Q: How does a small helical binder grip a surface where charged side chains, greasy patches and exposed loop backbone lie side by side? The target is reactive intermediate/imine deaminase, and the binder is a 64-residue minibinder.

Target sequence: MKKVVHTKNAPNPVGPYNQAIISGNFVFTAGQIALHPESGELEDNDIKKQTERVIKNIEAVLLAAGSDLAQVIKTTVFLKNMSDFSSMNEVYGKYFTIDPPARSAVEVSRLPKDVLVEIECIAVLKK

Starting binder: SEEEEVKKILLKTIKIEFKAKGIDVDIAKYFLRSFVPKVGEEGLKENLDSLLKELKKQIDKSFQ

In silico complex, binder last:
């Protein structure tokens, strides 16, 4: 059985998806882009600002699910430009520090709203 | 509680270390959330000097 996760502290879904789904002990988030939760406005076209906004959006979804960033076991990072990897990684490493999750990072042709970065994750529920 | 007091000391130490390294102290809470599960309940009950040494080691490892 799956459980729906929703919070006002992350951007509202704008299509047929939920912010996250819980199944068993696992949380599966939608990919997050750098939209601000209240205004719905897109963060500046700056990879570091966008990465931070994305991670804060993921955090809000995980908290609503009964998890947090320390419980993340896998991330997938989608980059518009692989040349942004080091700058993305600089911000990412501030939030995923001790025993960081498994990660894939890939370059894609295009992201929603022409953002620079999108991240999705899998986490476990807190015990 | 004793555990809460230990966590307050850990957070204060993280903020001092982050400030010294030029890292935004507002993200110290995320580091604490990763450190507590790493050492576990038994680790939180170790003597404070040993715990602070491990904390500083993990900070240095994470933010070379």
């Amino acid at each position: 059985m799956k459980k729906v996760v929703h919070t006002k502290n992350a951007p509202n879904p704008v299509g047929p998806y939920n912010q996250a789904i819980i199944s068993g002990n696992f949380v599966f988030t939608a990919g997050q882009i750098a939209l601000h939760p209240e205004s719905g406005e897109l963060e500046d076209n700056d990879i570091k600002k966008q990465t931070e906004r994305v991670i804060k959006n993921i955090e809000a979804v995980l908290l609503a699910a009964g998890s947090d960033l320390a419980q993340v076991i896998k991330t997938t990072v989608f980059l518009k430009n692989m040349s942004d990897f080091s700058s993305m990684n600089e911000v990412y490493g501030k939030y995923f520090t001790i025993d960081p999750p498994a990660r894939s990072a890939v370059e894609v042709s295009r992201l929603p709203k022409d953002v620079l970065v999108e991240i999705e994750c899998i986490a476990v529920l807190k015990k | 509680s004793e555990e809460e007091e230990v966590k307050k000391i850990l957070l204060k130490t993280i903020k001092i270390e982050f400030k010294a390294k030029g890292i935004d102290v507002d993200i110290a809470k995320y580091f604490l959330r990763s450190f507590v599960p790493k050492v576990g309940e038994e680790g939180l009950k170790e003597n404070l000097d040993s715990l602070l040494k491990e904390l500083k080691k993990q900070i240095d490892k994470s933010f070379q």

A: It has to cover nonpolar surface while giving partners to the polar groups it takes away from water. All structures and binding changes here are computed, and none is confirmed by measurement. Each candidate is compared with the parent sequence, meaning the best binder so far.

Q: Binder S34, in helix 2, rests against target I98. Does S34N strengthen binding?

A: No, predicted binding gets weaker. The candidate has no reliable modelled placement, so contacts cannot explain why.

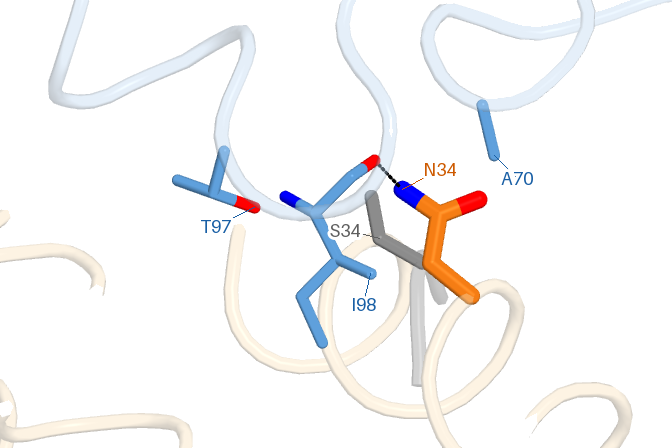
S34N is shown near target A70, T97 and I98, with the old side chain gray, the new one orange and target residues blue. Only one of the repeated predictions is pictured each time, with dashes for its possible hydrogen bonds; the discussion ignores those that don't recur across predictions.

Q: I27, also in helix 2, lies against target K94 and Y95. Where does I27Y stand relative to the parent sequence?

A: Far ahead in the predictions, and it is carried forward. Y27 keeps both contacts and reaches target E52, touching it and forming a hydrogen bond, while binder I23 now meets target K94. The ring probably adds packing surface while delivering its hydroxyl to the carboxylate.

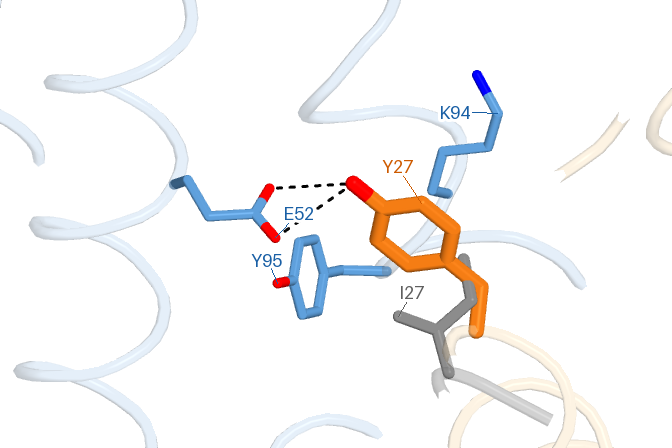
I27Y is shown with target E52, K94 and Y95.

Q: K38 in helix 2 touches target I98 and D99, forming a salt bridge with the latter. Does K38Y tend to improve or spoil binding?

A: It is predicted to do neither, so K38 stays. Tyrosine keeps only the I98 contact, suggesting that the salt bridge contributes little.

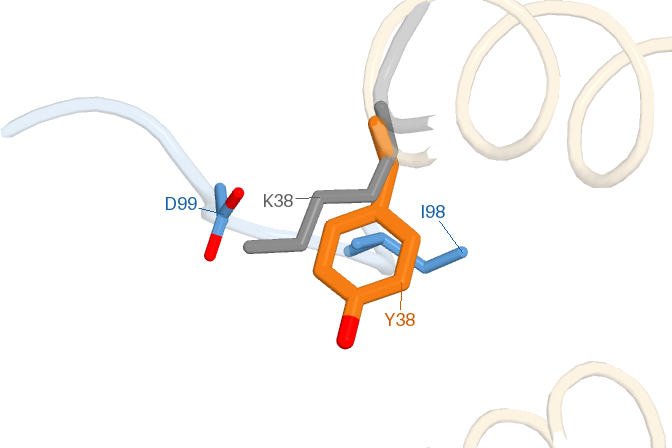
K38Y is shown with target I98 and D99.

Q: Neighbouring P37 only grazes target Q71. Does P37N strengthen binding?

A: Yes, predicted binding strengthens, and N37 joins the parent sequence. It sits against target A70 and hydrogen bonds to Q71. That apparently outweighs the lost packing of binder K38 on target D99 and binder F63 on target K94.

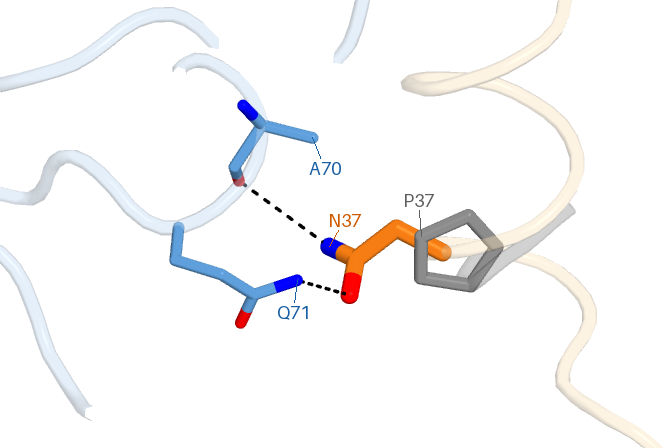
P37N is shown with target A70 and Q71.

Q: R33 in helix 2 forms a salt bridge with target E59, and S34 still touches target I98. Where does R33Q with S34N stand?

A: Ahead in predicted binding, and both mutations are kept. Q33 trades the salt bridge for contact with target D68 and A70. N34 touches target I98 and hydrogen bonds to T97 and the Y95 backbone, a good use of an amide that can both donate and accept. Since S34N alone ranks worse in the starting binder, its value may depend on its neighbours, but neither mutation can take sole credit.

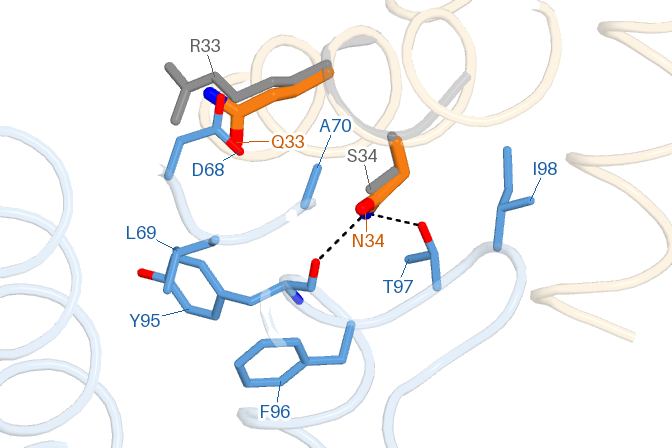
R33Q and S34N are shown with target D68 to A70 and Y95 to I98.

Q: Y27 contacts target E52, K94 and Y95, while N34 bonds to target Y95 and T97. Do Y27N and N34E together improve or spoil binding?

A: They are predicted to spoil it badly. N27 reaches only target K94, which binder I23 no longer touches. E34 contacts target A70 and F96 to I98, with hydrogen bonds to T97 and the loop backbone. Losing the ring or partly burying a charge could each be costly.

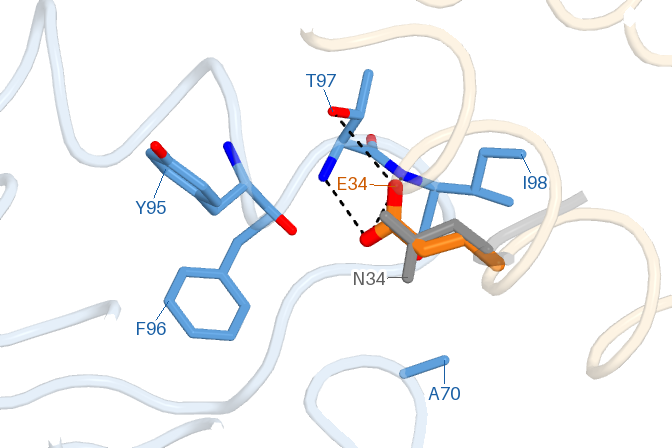
N34E is shown with target A70 and Y95 to I98.

Q: F31 in helix 2 covers target T97 and I98. Does F31N strengthen binding?

A: No, computed binding gets far weaker, and no dependable arrangement of the complex emerges. A small polar amide probably cannot replace a broad nonpolar ring against this loop.

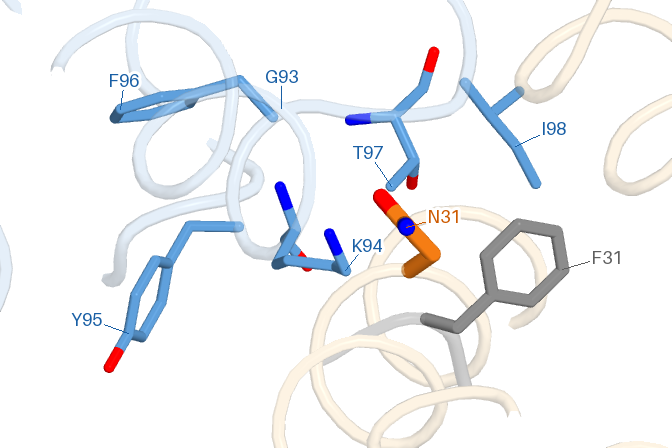
F31N is laid onto the earlier design's pose, beside target G93 to I98.

Q: S62 in helix 4 hardly reaches target T97 and I98. Where does S62N stand?

A: Level with the parent sequence in the predictions, so S62 stays. Asparagine settles against target T97, but this contact seems to add little.

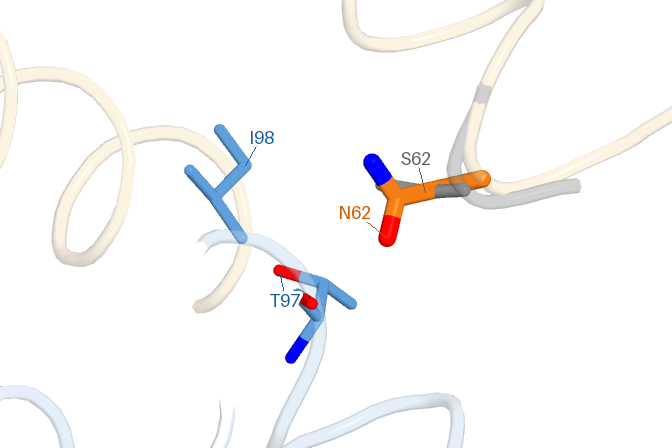
S62N is shown with target T97 and I98.

Q: K38 still touches target I98 and pairs with D99. Does K38A improve or spoil binding?

A: Neither, by prediction, and it is not kept. Alanine only brushes those residues, and binder N34 loses its contact with target I98. Again the salt bridge looks dispensable, perhaps because water competes for both charges.

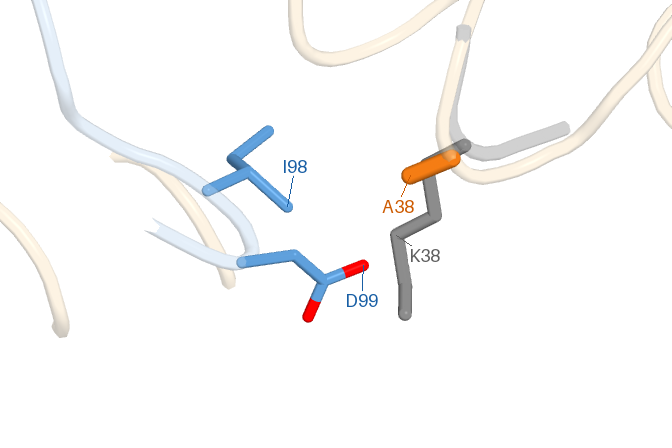
K38A is shown with target I98 and D99.

Q: Y30 in helix 2 hydrogen bonds to target E59 and nestles among E59, L69 and Y95. Binder Q58 in helix 4 touches target I98. Does Y30M with Q58W strengthen binding?

A: No, predicted binding is far weaker, and the binder's placement becomes uncertain. Methionine lacks the ring and hydroxyl, and tryptophan may crowd the loop, but their effects cannot be separated.

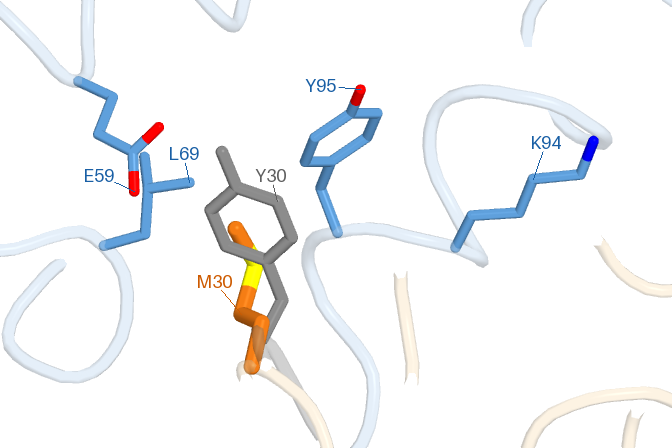
Y30M is shown with target E59, L69, K94 and Y95.

Q: N34 bonds to target T97 and the Y95 backbone, and touches I98. Where does N34Y stand?

A: Far behind in predicted binding. Tyrosine contacts target L69, A70, F96 and I98 and bonds to the L69 backbone, but both original hydrogen bonds vanish. The wider contact apparently fails to make up for a poorer fit of polar groups.

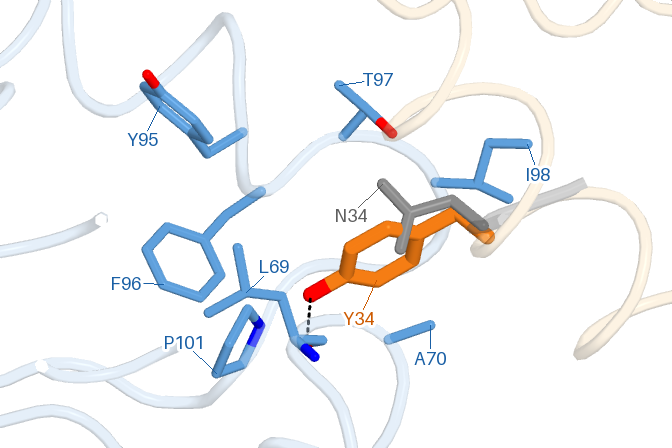
N34Y is shown with target L69, A70, Y95 to I98 and P101.

Q: Binder F63, in the terminal loop, leans on target T97, one of N34's hydrogen bond partners. Does N34T with F63A improve or spoil binding?

A: The pair is predicted to spoil it severely. T34 touches target A70 and I98 and bonds to T97, but misses the Y95 backbone. A63 makes no lasting contact. Either loss could contribute.

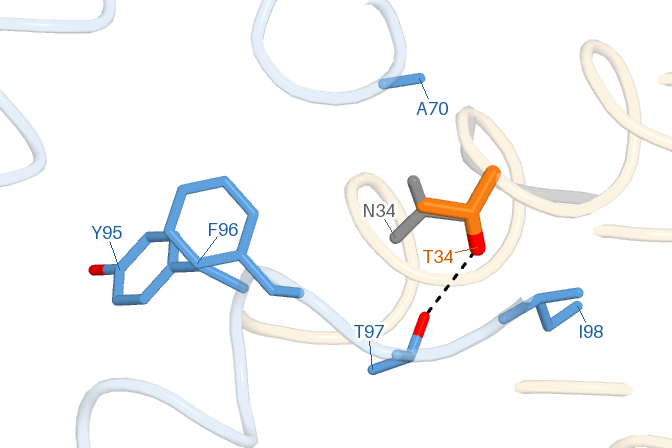
N34T is shown with target A70 and Y95 to I98.

Q: Returning to F31, which lies over target T97 and I98, does F31V strengthen binding?

A: No, modelled binding gets far weaker. Valine keeps T97 but loses I98, and binder I23 leaves target K94. New contacts from binder N34 to target A70 and binder S62 to the target T97 backbone do not compensate. Together with F31N, this suggests that the position needs size as well as nonpolar character.

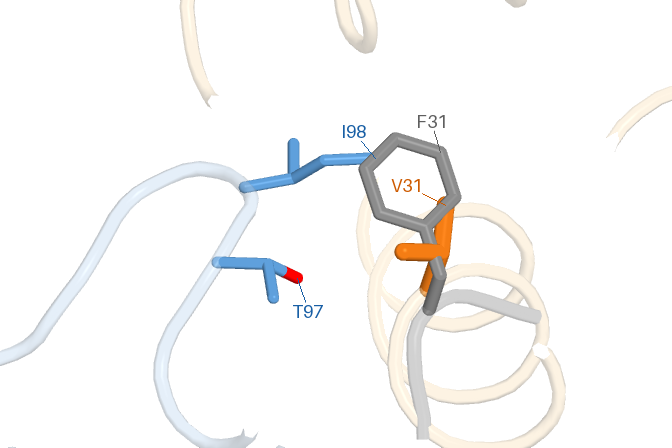
F31V is shown with target T97 and I98.

Q: N34 bonds to target Y95 and T97, and N37 now bonds to target Q71 and the A70 backbone. Where does N34F with N37H stand?

A: Level in the predictions, so the parent sequence stays. F34 contacts target L69, A70, Y95, F96 and I98. H37 still touches target A70 and bonds to Q71, but loses the backbone bond. Nonpolar packing may replace the lost hydrogen bonds, with no tyrosine hydroxyl to accommodate, though H37 clouds the comparison with N34Y.

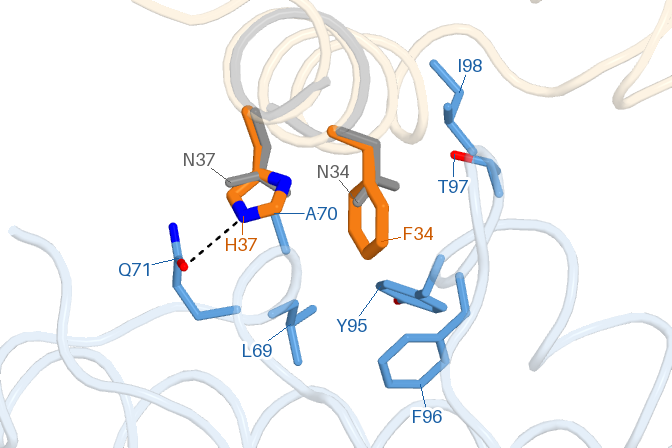
N34F and N37H are shown with target L69 to Q71 and Y95 to I98.

Q: Y27 bonds to target E52 and lies on K94 and Y95, while K38 pairs with target D99. Does Y27R with K38E improve or spoil binding?

A: It is expected to spoil it greatly, and no trustworthy pose results. Removing the ring is a plausible cause, since other K38 mutations are tolerated, but glutamate might also repel target D99.

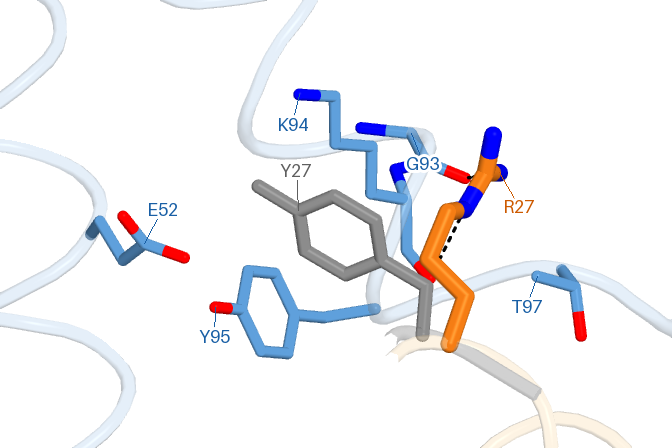
Y27R is shown with target E52, G93, K94, Y95 and T97.

Q: Q33 rests on target D68 and A70. Does Q33G strengthen binding?

A: No, predicted binding stays about the same, and Q33 remains. Glycine merely skims target A70, so the glutamine's contacts probably matter little.

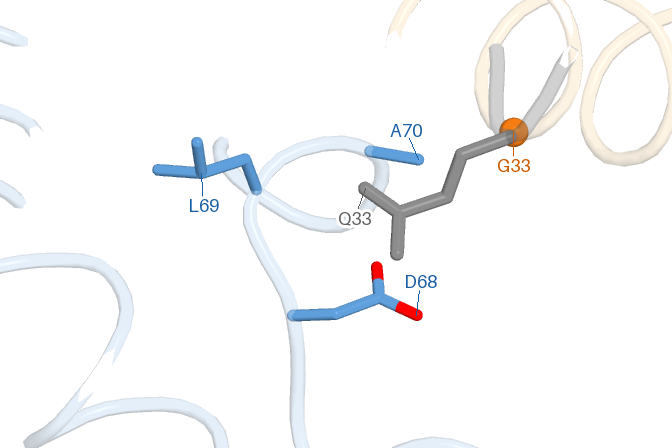
Q33G is shown with target D68, L69 and A70.

Q: F63 touches target T97. Where does F63M stand?

A: Behind the parent sequence in predicted binding. Methionine finds no steady hold, although binder N34 gains contact with target A70. A rigid ring may settle on T97 more readily than a flexible chain.

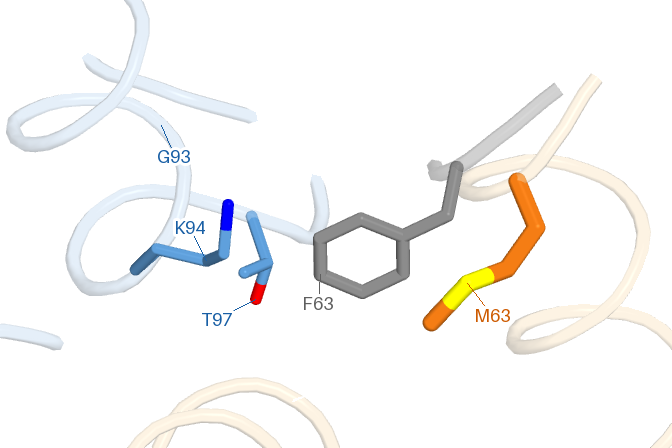
F63M is shown with target G93, K94 and T97.

Q: Y30 bonds to target E59, and F35 in helix 2 touches target I98. Does Y30F with F35I improve or spoil binding?

A: The pair spoils predicted binding by a large margin. F30 still meets target E59, L69 and Y95, and I35 still meets target I98, but the hydrogen bond is gone. That points to the hydroxyl, though the altered shape at position 35 may also count.

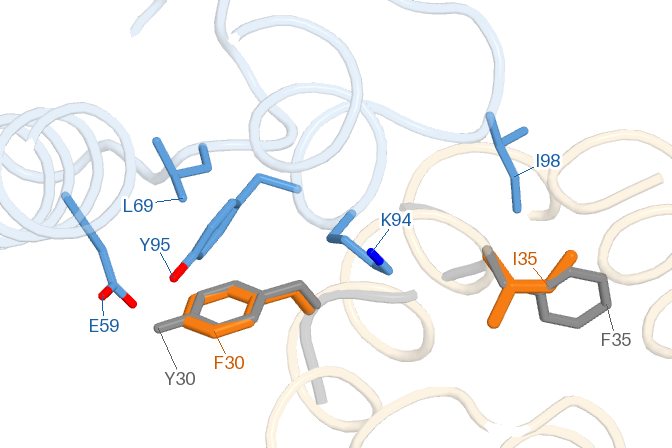
Y30F and F35I are shown with target E59, L69, K94, Y95 and I98.

Q: I23, in a binder loop, touches target K94, and N37 bonds to target A70 and Q71. Does I23W with N37Q strengthen binding?

A: No, predicted binding gets far weaker, with no convincing placement to explain it. Tryptophan may be too bulky, or the longer amide may miss its partners.

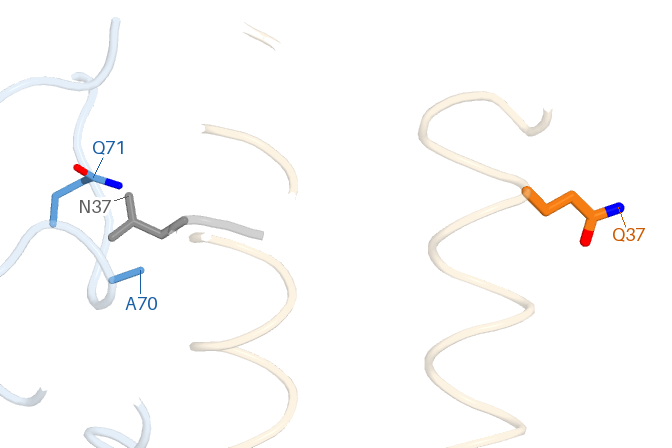
N37Q is laid onto the earlier design's pose, beside target A70 and Q71.

Q: Which candidate ranks best overall?

A: The one carrying I27Y, R33Q, S34N and P37N. Its predicted binding is far better than that of the start, and its interface is modelled with confidence.

Final binder: SEEEEVKKILLKTIKIEFKAKGIDVDYAKYFLQNFVNKVGEEGLKENLDSLLKELKKQIDKSFQ

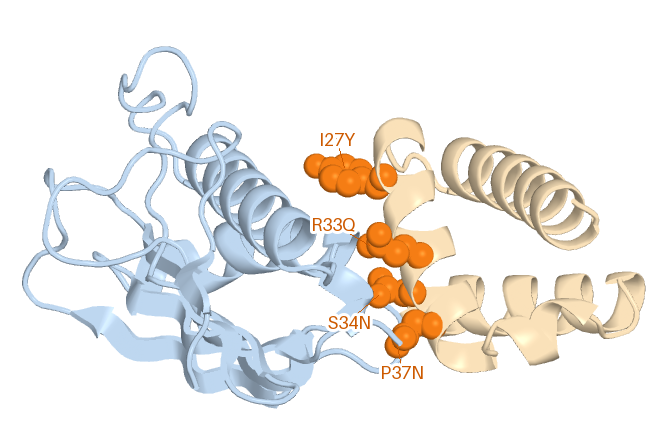
The final complex is shown with the target pale blue, the binder pale orange and side chains that differ from the start as orange spheres.

Q: What does this target want from a binder?

A: The predictions favor an aromatic face on helix 2, with polar groups placed to meet partners. Tyrosines at binder positions 27 and 30 lie against target Y95 and offer hydroxyls to target E52 and E59. Phenylalanine at 31 covers target T97 and I98, supported by binder F63 and possibly F35.

At binder position 37, they favor asparagine, which bonds to target Q71. Asparagine also suits 34 in the final setting, where it bonds to target T97 and the Y95 backbone, although phenylalanine paired with H37 does about as well. Positions 33, 38 and 62 tolerate the single mutations tried, and neither starting salt bridge appears essential.

The predictions argue against shrinking F31, replacing the ring of F63 or putting tyrosine at 34. Paired mutations also caution against giving up either interface tyrosine. Extra contact alone is a poor guide, since this site appears to reward rings that fit and hydrogen bonds that line up.